Researcher: How does a nanobody grip a surface where an exposed nonpolar patch lies among arginines, lysines and glutamates? It has to cover the patch while finding partners for the charges it takes out of water. The target here is a bacterial GIY-YIG domain-containing protein.

Target sequence: MVSTAKPESSWFVYILQCCDNTLYTGITTDIDRRVREHNSSTTGSKYTKSRRPVKLVYQENAPSRSAAAAREFQIKQLDRIDKKKLITKNPA

Starting nanobody: QLQLVESGGGLVQAGGSMRLSCAASGSISDYKMGWHRQAPGKQRELVAAIILDLIKYDDSVKGRFTISRDNTKNTVYLQMNSLKVEDTAVYYCARSGYDDTDIDYWGQGTQVTVSS

Modeller: Every effect I describe rests on a model's judgement of a predicted interface, so structures and outcomes alike are computed, not measured. Numbering is sequential along each chain, not by an antibody scheme.

At the start, the binder's CDR2 loop lies against a target helix bearing Ala69, Ala70 and Phe73. CDR1 and CDR3 meet at target Arg65, and CDR3 also reaches target Arg34, Glu72 and Lys76. Each step alters the incumbent, the best design so far.

Researcher: Is the variant with D99L and D100F predicted to bind less well than the starting design?

Modeller: Yes, less well. In CDR3, Asp99 only grazes the target, but Asp100 forms a salt bridge with target Arg34. With both made nonpolar, the model finds no reliable placement for the binder. Losing that bridge is a plausible cause, though the two swaps cannot be separated.

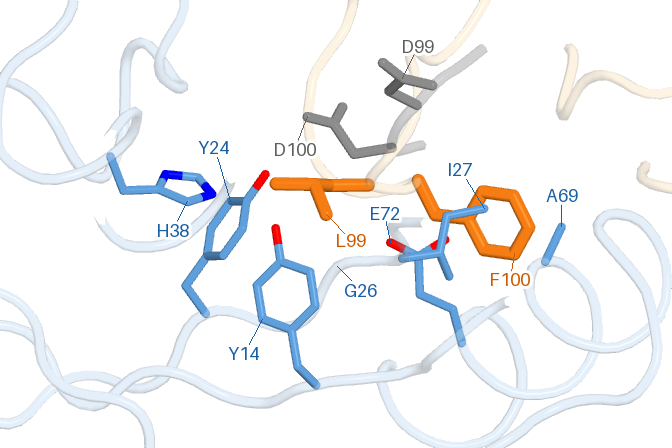
D99L and D100F laid onto the incumbent's pose near target Tyr24, Ile27 and His38, with old side chains gray, new ones orange and target residues blue. Dashes in these pictures mark polar contacts in a single prediction; the description keeps to bonds found in a majority of the models.

Researcher: Is G97H with T101H a predicted improvement?

Modeller: No, a step backward. The backbone of binder Gly97 hydrogen-bonds to target Arg65, while binder Thr101 rests against target Ala69 and Glu72 and hydrogen-bonds to Glu72 and Lys76. Histidines may crowd these CDR3 sites, but the variant's pose is too uncertain to tell.

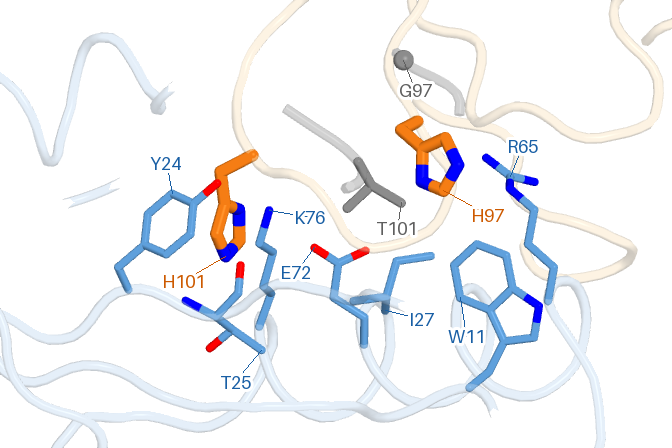
G97H and T101H laid onto the incumbent's pose, with target Arg65, Glu72 and Lys76.

Researcher: Were the binder to carry K56Y, how would it fare?

Modeller: Likely worse than the incumbent. Lys56 in CDR2 lies against target Phe73 and Gln77, and the tyrosine variant has no dependable pose. A slender, flexible chain may fit beside that phenylalanine more easily than a rigid ring.

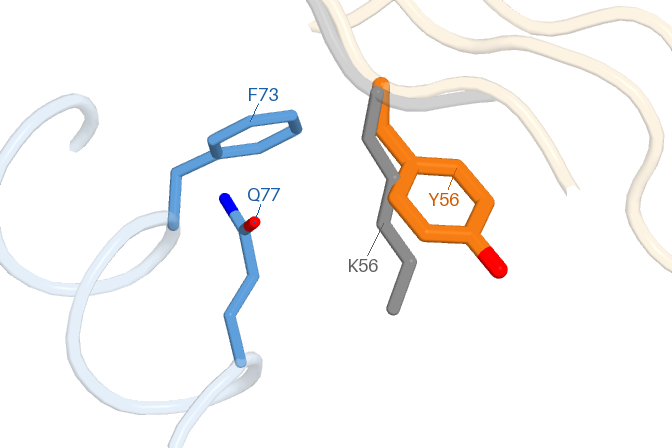
K56Y overlaid on the incumbent's pose beside target Phe73 and Gln77.

Researcher: Does Y31T weaken predicted binding?

Modeller: Yes, it does. Tyr31 in CDR1 leans on target Arg65, and with threonine the complex becomes uncertain. I infer that a short, branched side chain cannot replace the ring, either against the arginine or in shaping the loop.

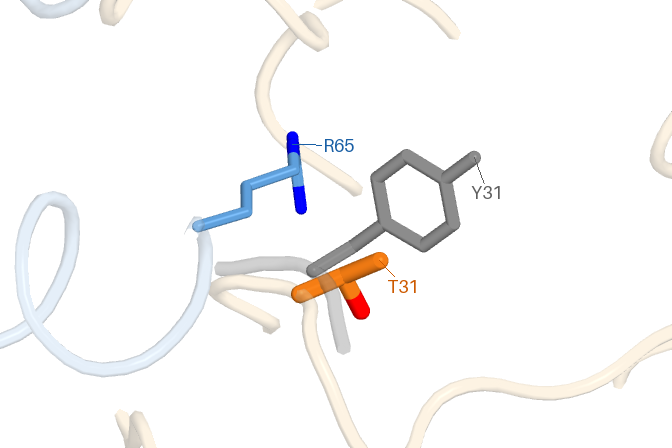
Y31T beside target Arg65.

Researcher: Is G97E alone expected to improve on the incumbent?

Modeller: No, it is a setback, with no trustworthy pose. An acid near target Arg65 sounds attractive, but binder Gly97 meets that arginine through its backbone. Glycine takes little room and permits unusual backbone angles, either of which may matter here.

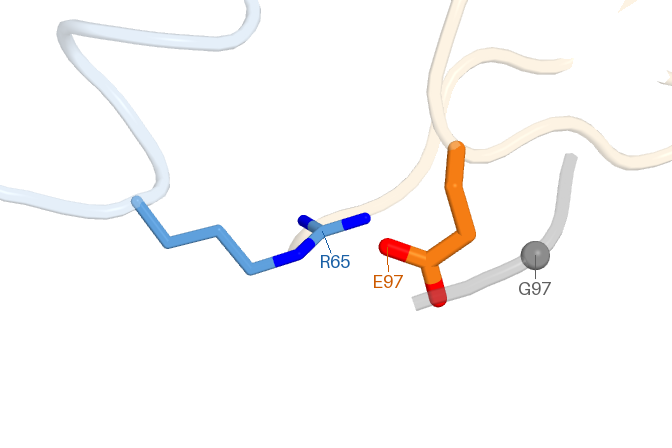
G97E laid onto the incumbent's pose near target Arg65.

Researcher: How would the binder fare with L54Y and D99M?

Modeller: Likely worse. Leu54 in CDR2 nestles among target Ala70, Phe73 and Gln74, while binder Asp99 skims target Ile27, Thr28 and Arg33. The new contacts cannot be established. Tyrosine might fit the helix poorly, or removing the acid might be costly.

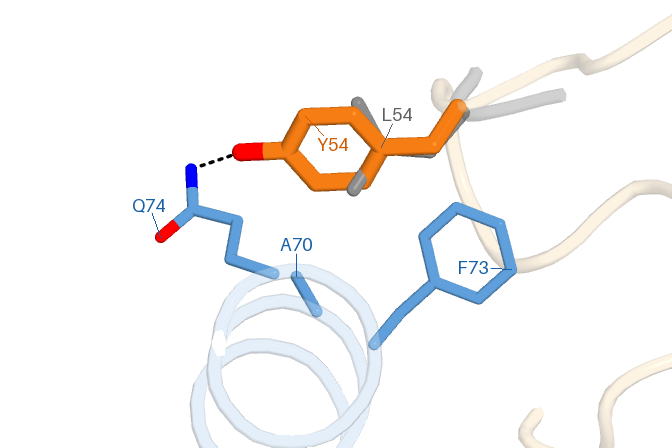
L54Y with target Ala70, Phe73 and Gln74.

Researcher: Does Y98M with D99S bind less well in the predictions?

Modeller: Yes, less well. Tyr98 in CDR3 sits against target Trp11 and Arg65, and its backbone hydrogen-bonds to that arginine. The variant gives up both this ring and the neighbouring acid, and without a settled pose I cannot assign the loss to either.

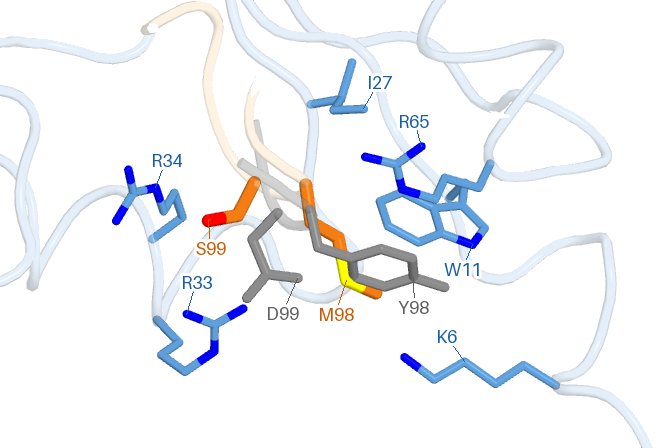
Y98M and D99S with target Trp11, Arg33, Arg34 and Arg65.

Researcher: Do D30R and G97P make a predicted improvement?

Modeller: No, they lose ground. Binder Asp30 and Gly97 both make backbone hydrogen bonds to target Arg65, and the variant cannot be placed with confidence. A new arginine in CDR1 could repel the target's, and proline could bend CDR3 away from its bond.

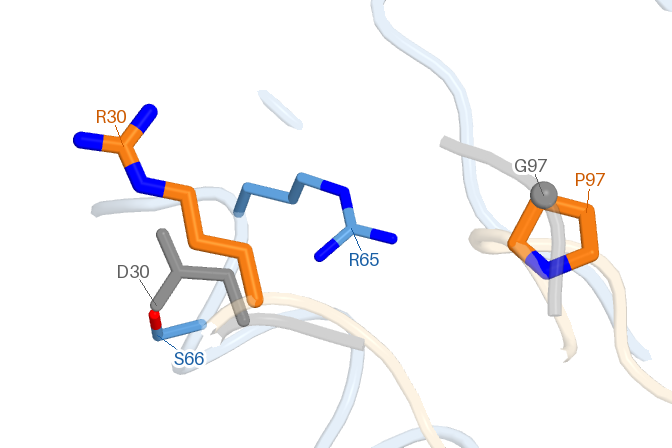
D30R and G97P overlaid on the incumbent's pose, with target Arg65 and Ser66.

Researcher: Suppose the binder carries I51P and L54Y. How does it compare?

Modeller: Likely worse. Binder Ile51 covers target Ala69 and Phe73, sharing the phenylalanine with binder Leu54. No clear pose emerges. Proline may distort CDR2, and tyrosine may again be awkward, though neither swap is isolated.

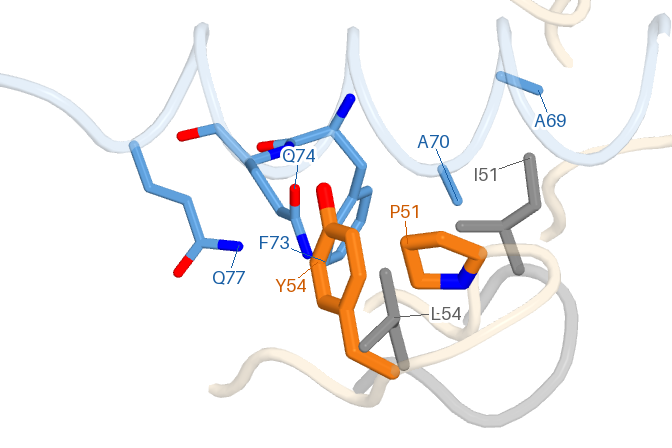
I51P and L54Y laid onto the incumbent's pose along target Ala69, Ala70, Phe73 and Gln74.

Researcher: Is L52D with Y98R expected to bind less well?

Modeller: Yes, and its placement is unreliable. Leu52 in CDR2 rests on target Ser66, where an aspartate might lose water without gaining a partner. Arginine at binder position 98 would bring positive charge near target Arg65. Either could contribute.

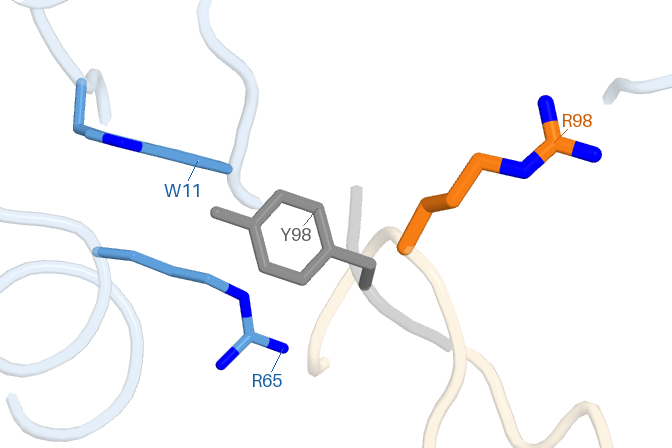
Y98R overlaid on the incumbent's pose beside target Trp11 and Arg65.

Researcher: Is G97W with D99Y modelled as an improvement?

Modeller: No, a step backward. Large rings replace the binder glycine that bonds to target Arg65 and the lightly engaged aspartate, leaving no credible pose. That fits a need for glycine at 97, although only G97E tests it alone.

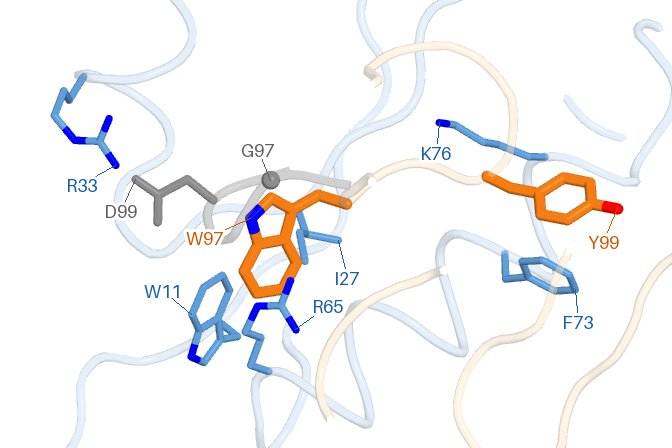
G97W and D99Y laid onto the incumbent's pose, with target Trp11, Arg33 and Arg65.

Researcher: Were the binder to carry Y31H, how would it fare?

Modeller: Likely on par, so the incumbent stays. Binder His31 only brushes target Arg65, and binder Lys56 loses its contact with target Gln77. Since histidine is tolerated and threonine is not, a ring may matter more than close packing on the arginine. The contacts do not show why.

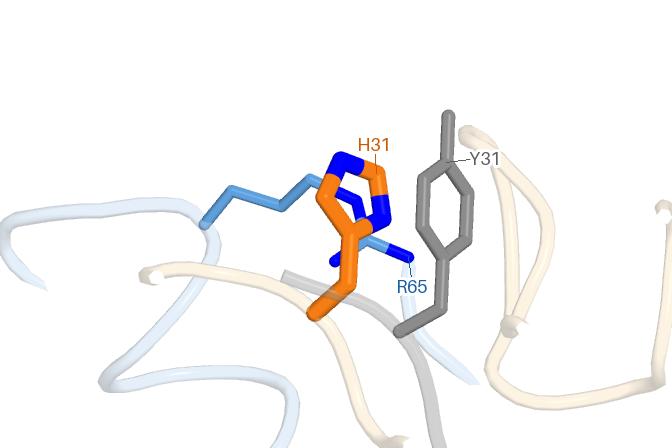
Y31H beside target Arg65.

Researcher: Does I51W lower predicted binding?

Modeller: Yes. Binder Ile51 already lies against target Ala69 and Phe73, and with tryptophan the model cannot settle on a complex. Both residues are hydrophobic, so size or shape is the likelier problem.

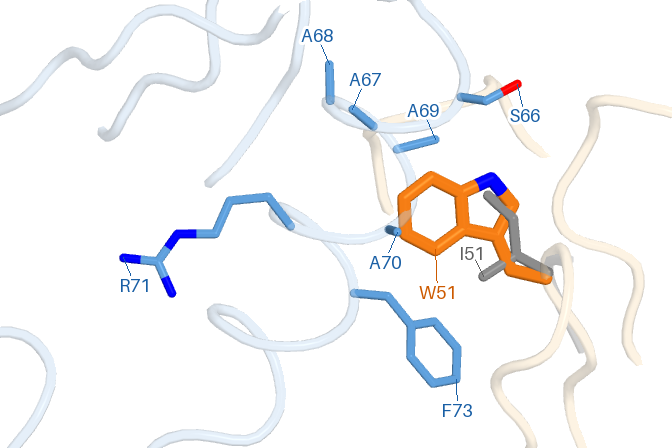
I51W overlaid on the incumbent's pose against target Ser66, Ala69, Ala70 and Phe73.

Researcher: Is I55Y a predicted improvement?

Modeller: No, roughly equal, and it is not kept. Either side chain at this CDR2 position makes only glancing contact with target Phe73, which may explain the tolerance. Binder Lys56 again slips off target Gln77 at no evident cost.

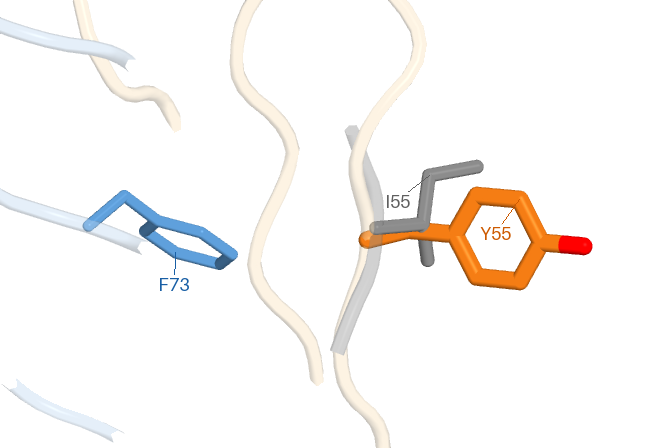
I55Y near target Phe73.

Researcher: How would a binder with I55T and Y98W fare?

Modeller: Likely better, and it becomes the incumbent. Binder Thr55 grazes target Phe73 as isoleucine does. Binder Trp98 keeps tyrosine's packing against target Trp11 and Arg65, along with the backbone bond. A broader ring or a more polar position 55 might help, but the unchanged contacts at these positions do not explain the gain.

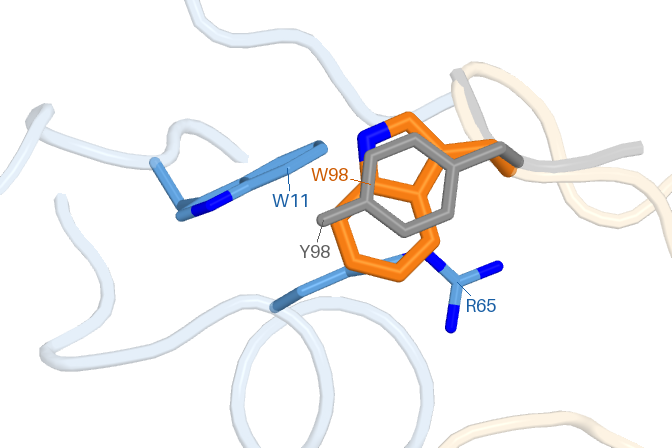
Y98W with target Trp11 and Arg65.

Researcher: On that background, do D99E and T101S weaken predicted binding?

Modeller: No, they improve it, and both are carried forward. In the incumbent, binder Asp99 now touches target Thr28 and forms a salt bridge with Arg33. The longer Glu99 keeps both contacts, reaches target Trp11, and hydrogen-bonds to target Thr28 and the backbone of Thr29, though it remains near the like charge of target Glu37.

Binder Ser101 gives up threonine's packing on target Ala69 and Glu72. It keeps the hydrogen bond to Glu72, and adds a backbone bond to it and a hydrogen bond to target Lys76. The richer polar network plausibly helps, but neither swap can take sole credit.

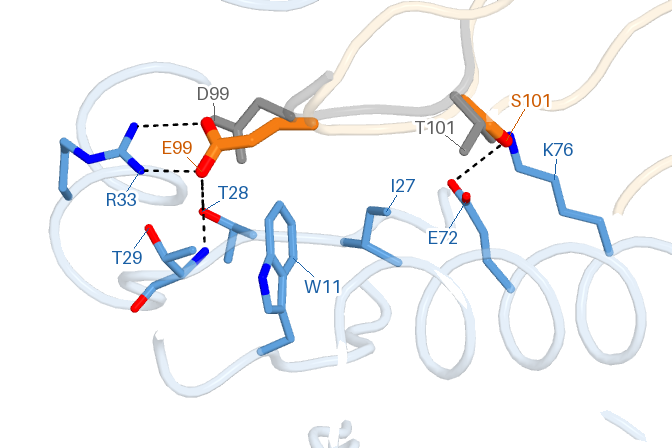
D99E and T101S with target Trp11, Thr28, Thr29, Arg33, Glu72 and Lys76.

Researcher: Is S96W with D102W expected to improve on this incumbent?

Modeller: No, it is far worse and is dropped. In CDR3, Ser96 scarcely reaches target Arg65, while Asp102 hydrogen-bonds to target Tyr24 and Ser45. The variant has no reliable pose. Two tryptophans could disrupt the loop's shape as well as remove those bonds.

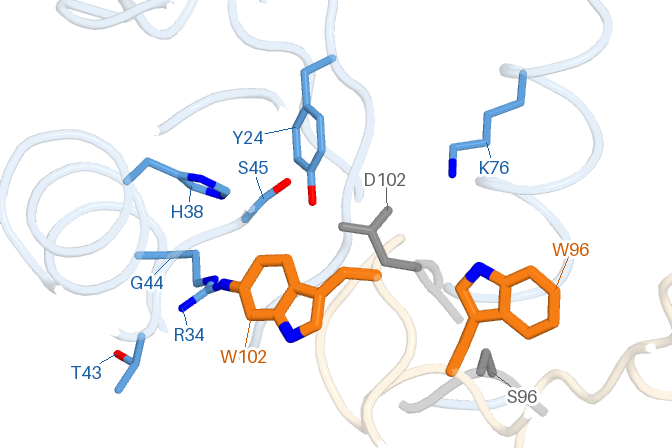
S96W and D102W with target Tyr24, Arg34, Ser45 and Lys76.

Researcher: Were the binder to carry W98E, how would it fare?

Modeller: Likely better, so the swap is kept. Binder Glu98 loses the ring's packing on target Trp11 and Arg65, but retains the backbone bond and gains a salt bridge to Arg65. Elsewhere, binder Asp102 loses its bond to target Ser45. As a lone swap, it suggests that pairing the arginine's charge is worth more here than covering it with a ring.

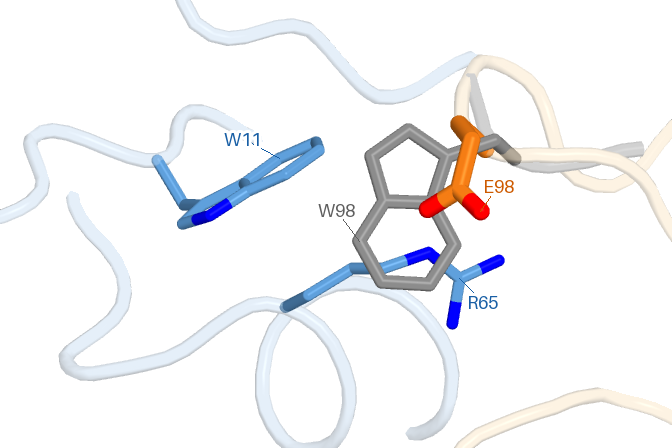
W98E with target Trp11 and Arg65.

Researcher: Which design ranks best overall?

Modeller: The one carrying I55T, Y98E, D99E and T101S relative to the start. Its predicted binding is far better than the start's, with moderate confidence in the interface.

Final sequence: QLQLVESGGGLVQAGGSMRLSCAASGSISDYKMGWHRQAPGKQRELVAAIILDLTKYDDSVKGRFTISRDNTKNTVYLQMNSLKVEDTAVYYCARSGEEDSDIDYWGQGTQVTVSS

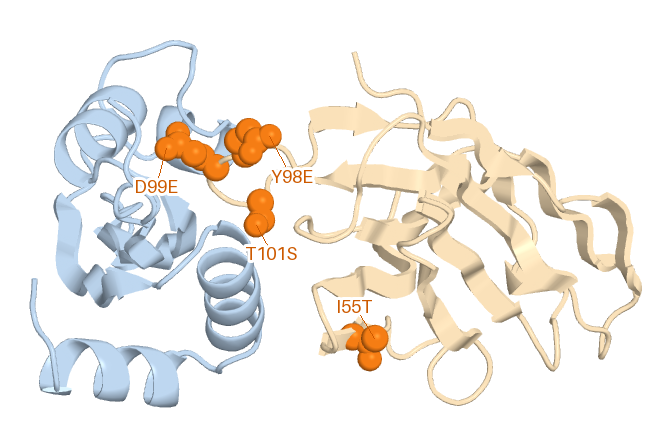
The whole final complex, with the target pale blue, the binder pale orange and side chains that differ from the start as orange spheres.

Researcher: What does this target want from a binder?

Modeller: The predictions favor an acidic CDR3 facing the target's arginines: binder Glu98 with Arg65, Glu99 with Arg33, and Asp100 with Arg34. In the final model, Asp100 also hydrogen-bonds to target Tyr14, Tyr24, His38 and the backbone of Ile27. Flanking these acids, the favored binder has glycine at 97 for the backbone bond to target Arg65, and a small hydroxyl side chain at 101 for target Glu72.

On the target helix around Phe73, the predictions favor keeping the binder's aliphatic Ile51, Leu52 and Leu54 and its flexible Lys56, with binder Lys32 and Ala49 completing the cover. Binder position 31 appears to want a ring, while 55 is permissive.

They argue against replacing binder Gly97 or putting large aromatics at 51 or 56. Less certainly, because those swaps come in pairs, they also disfavor stripping acids from CDR3, adding bulk at 96, 101 or 102, and placing positive charge near target Arg65.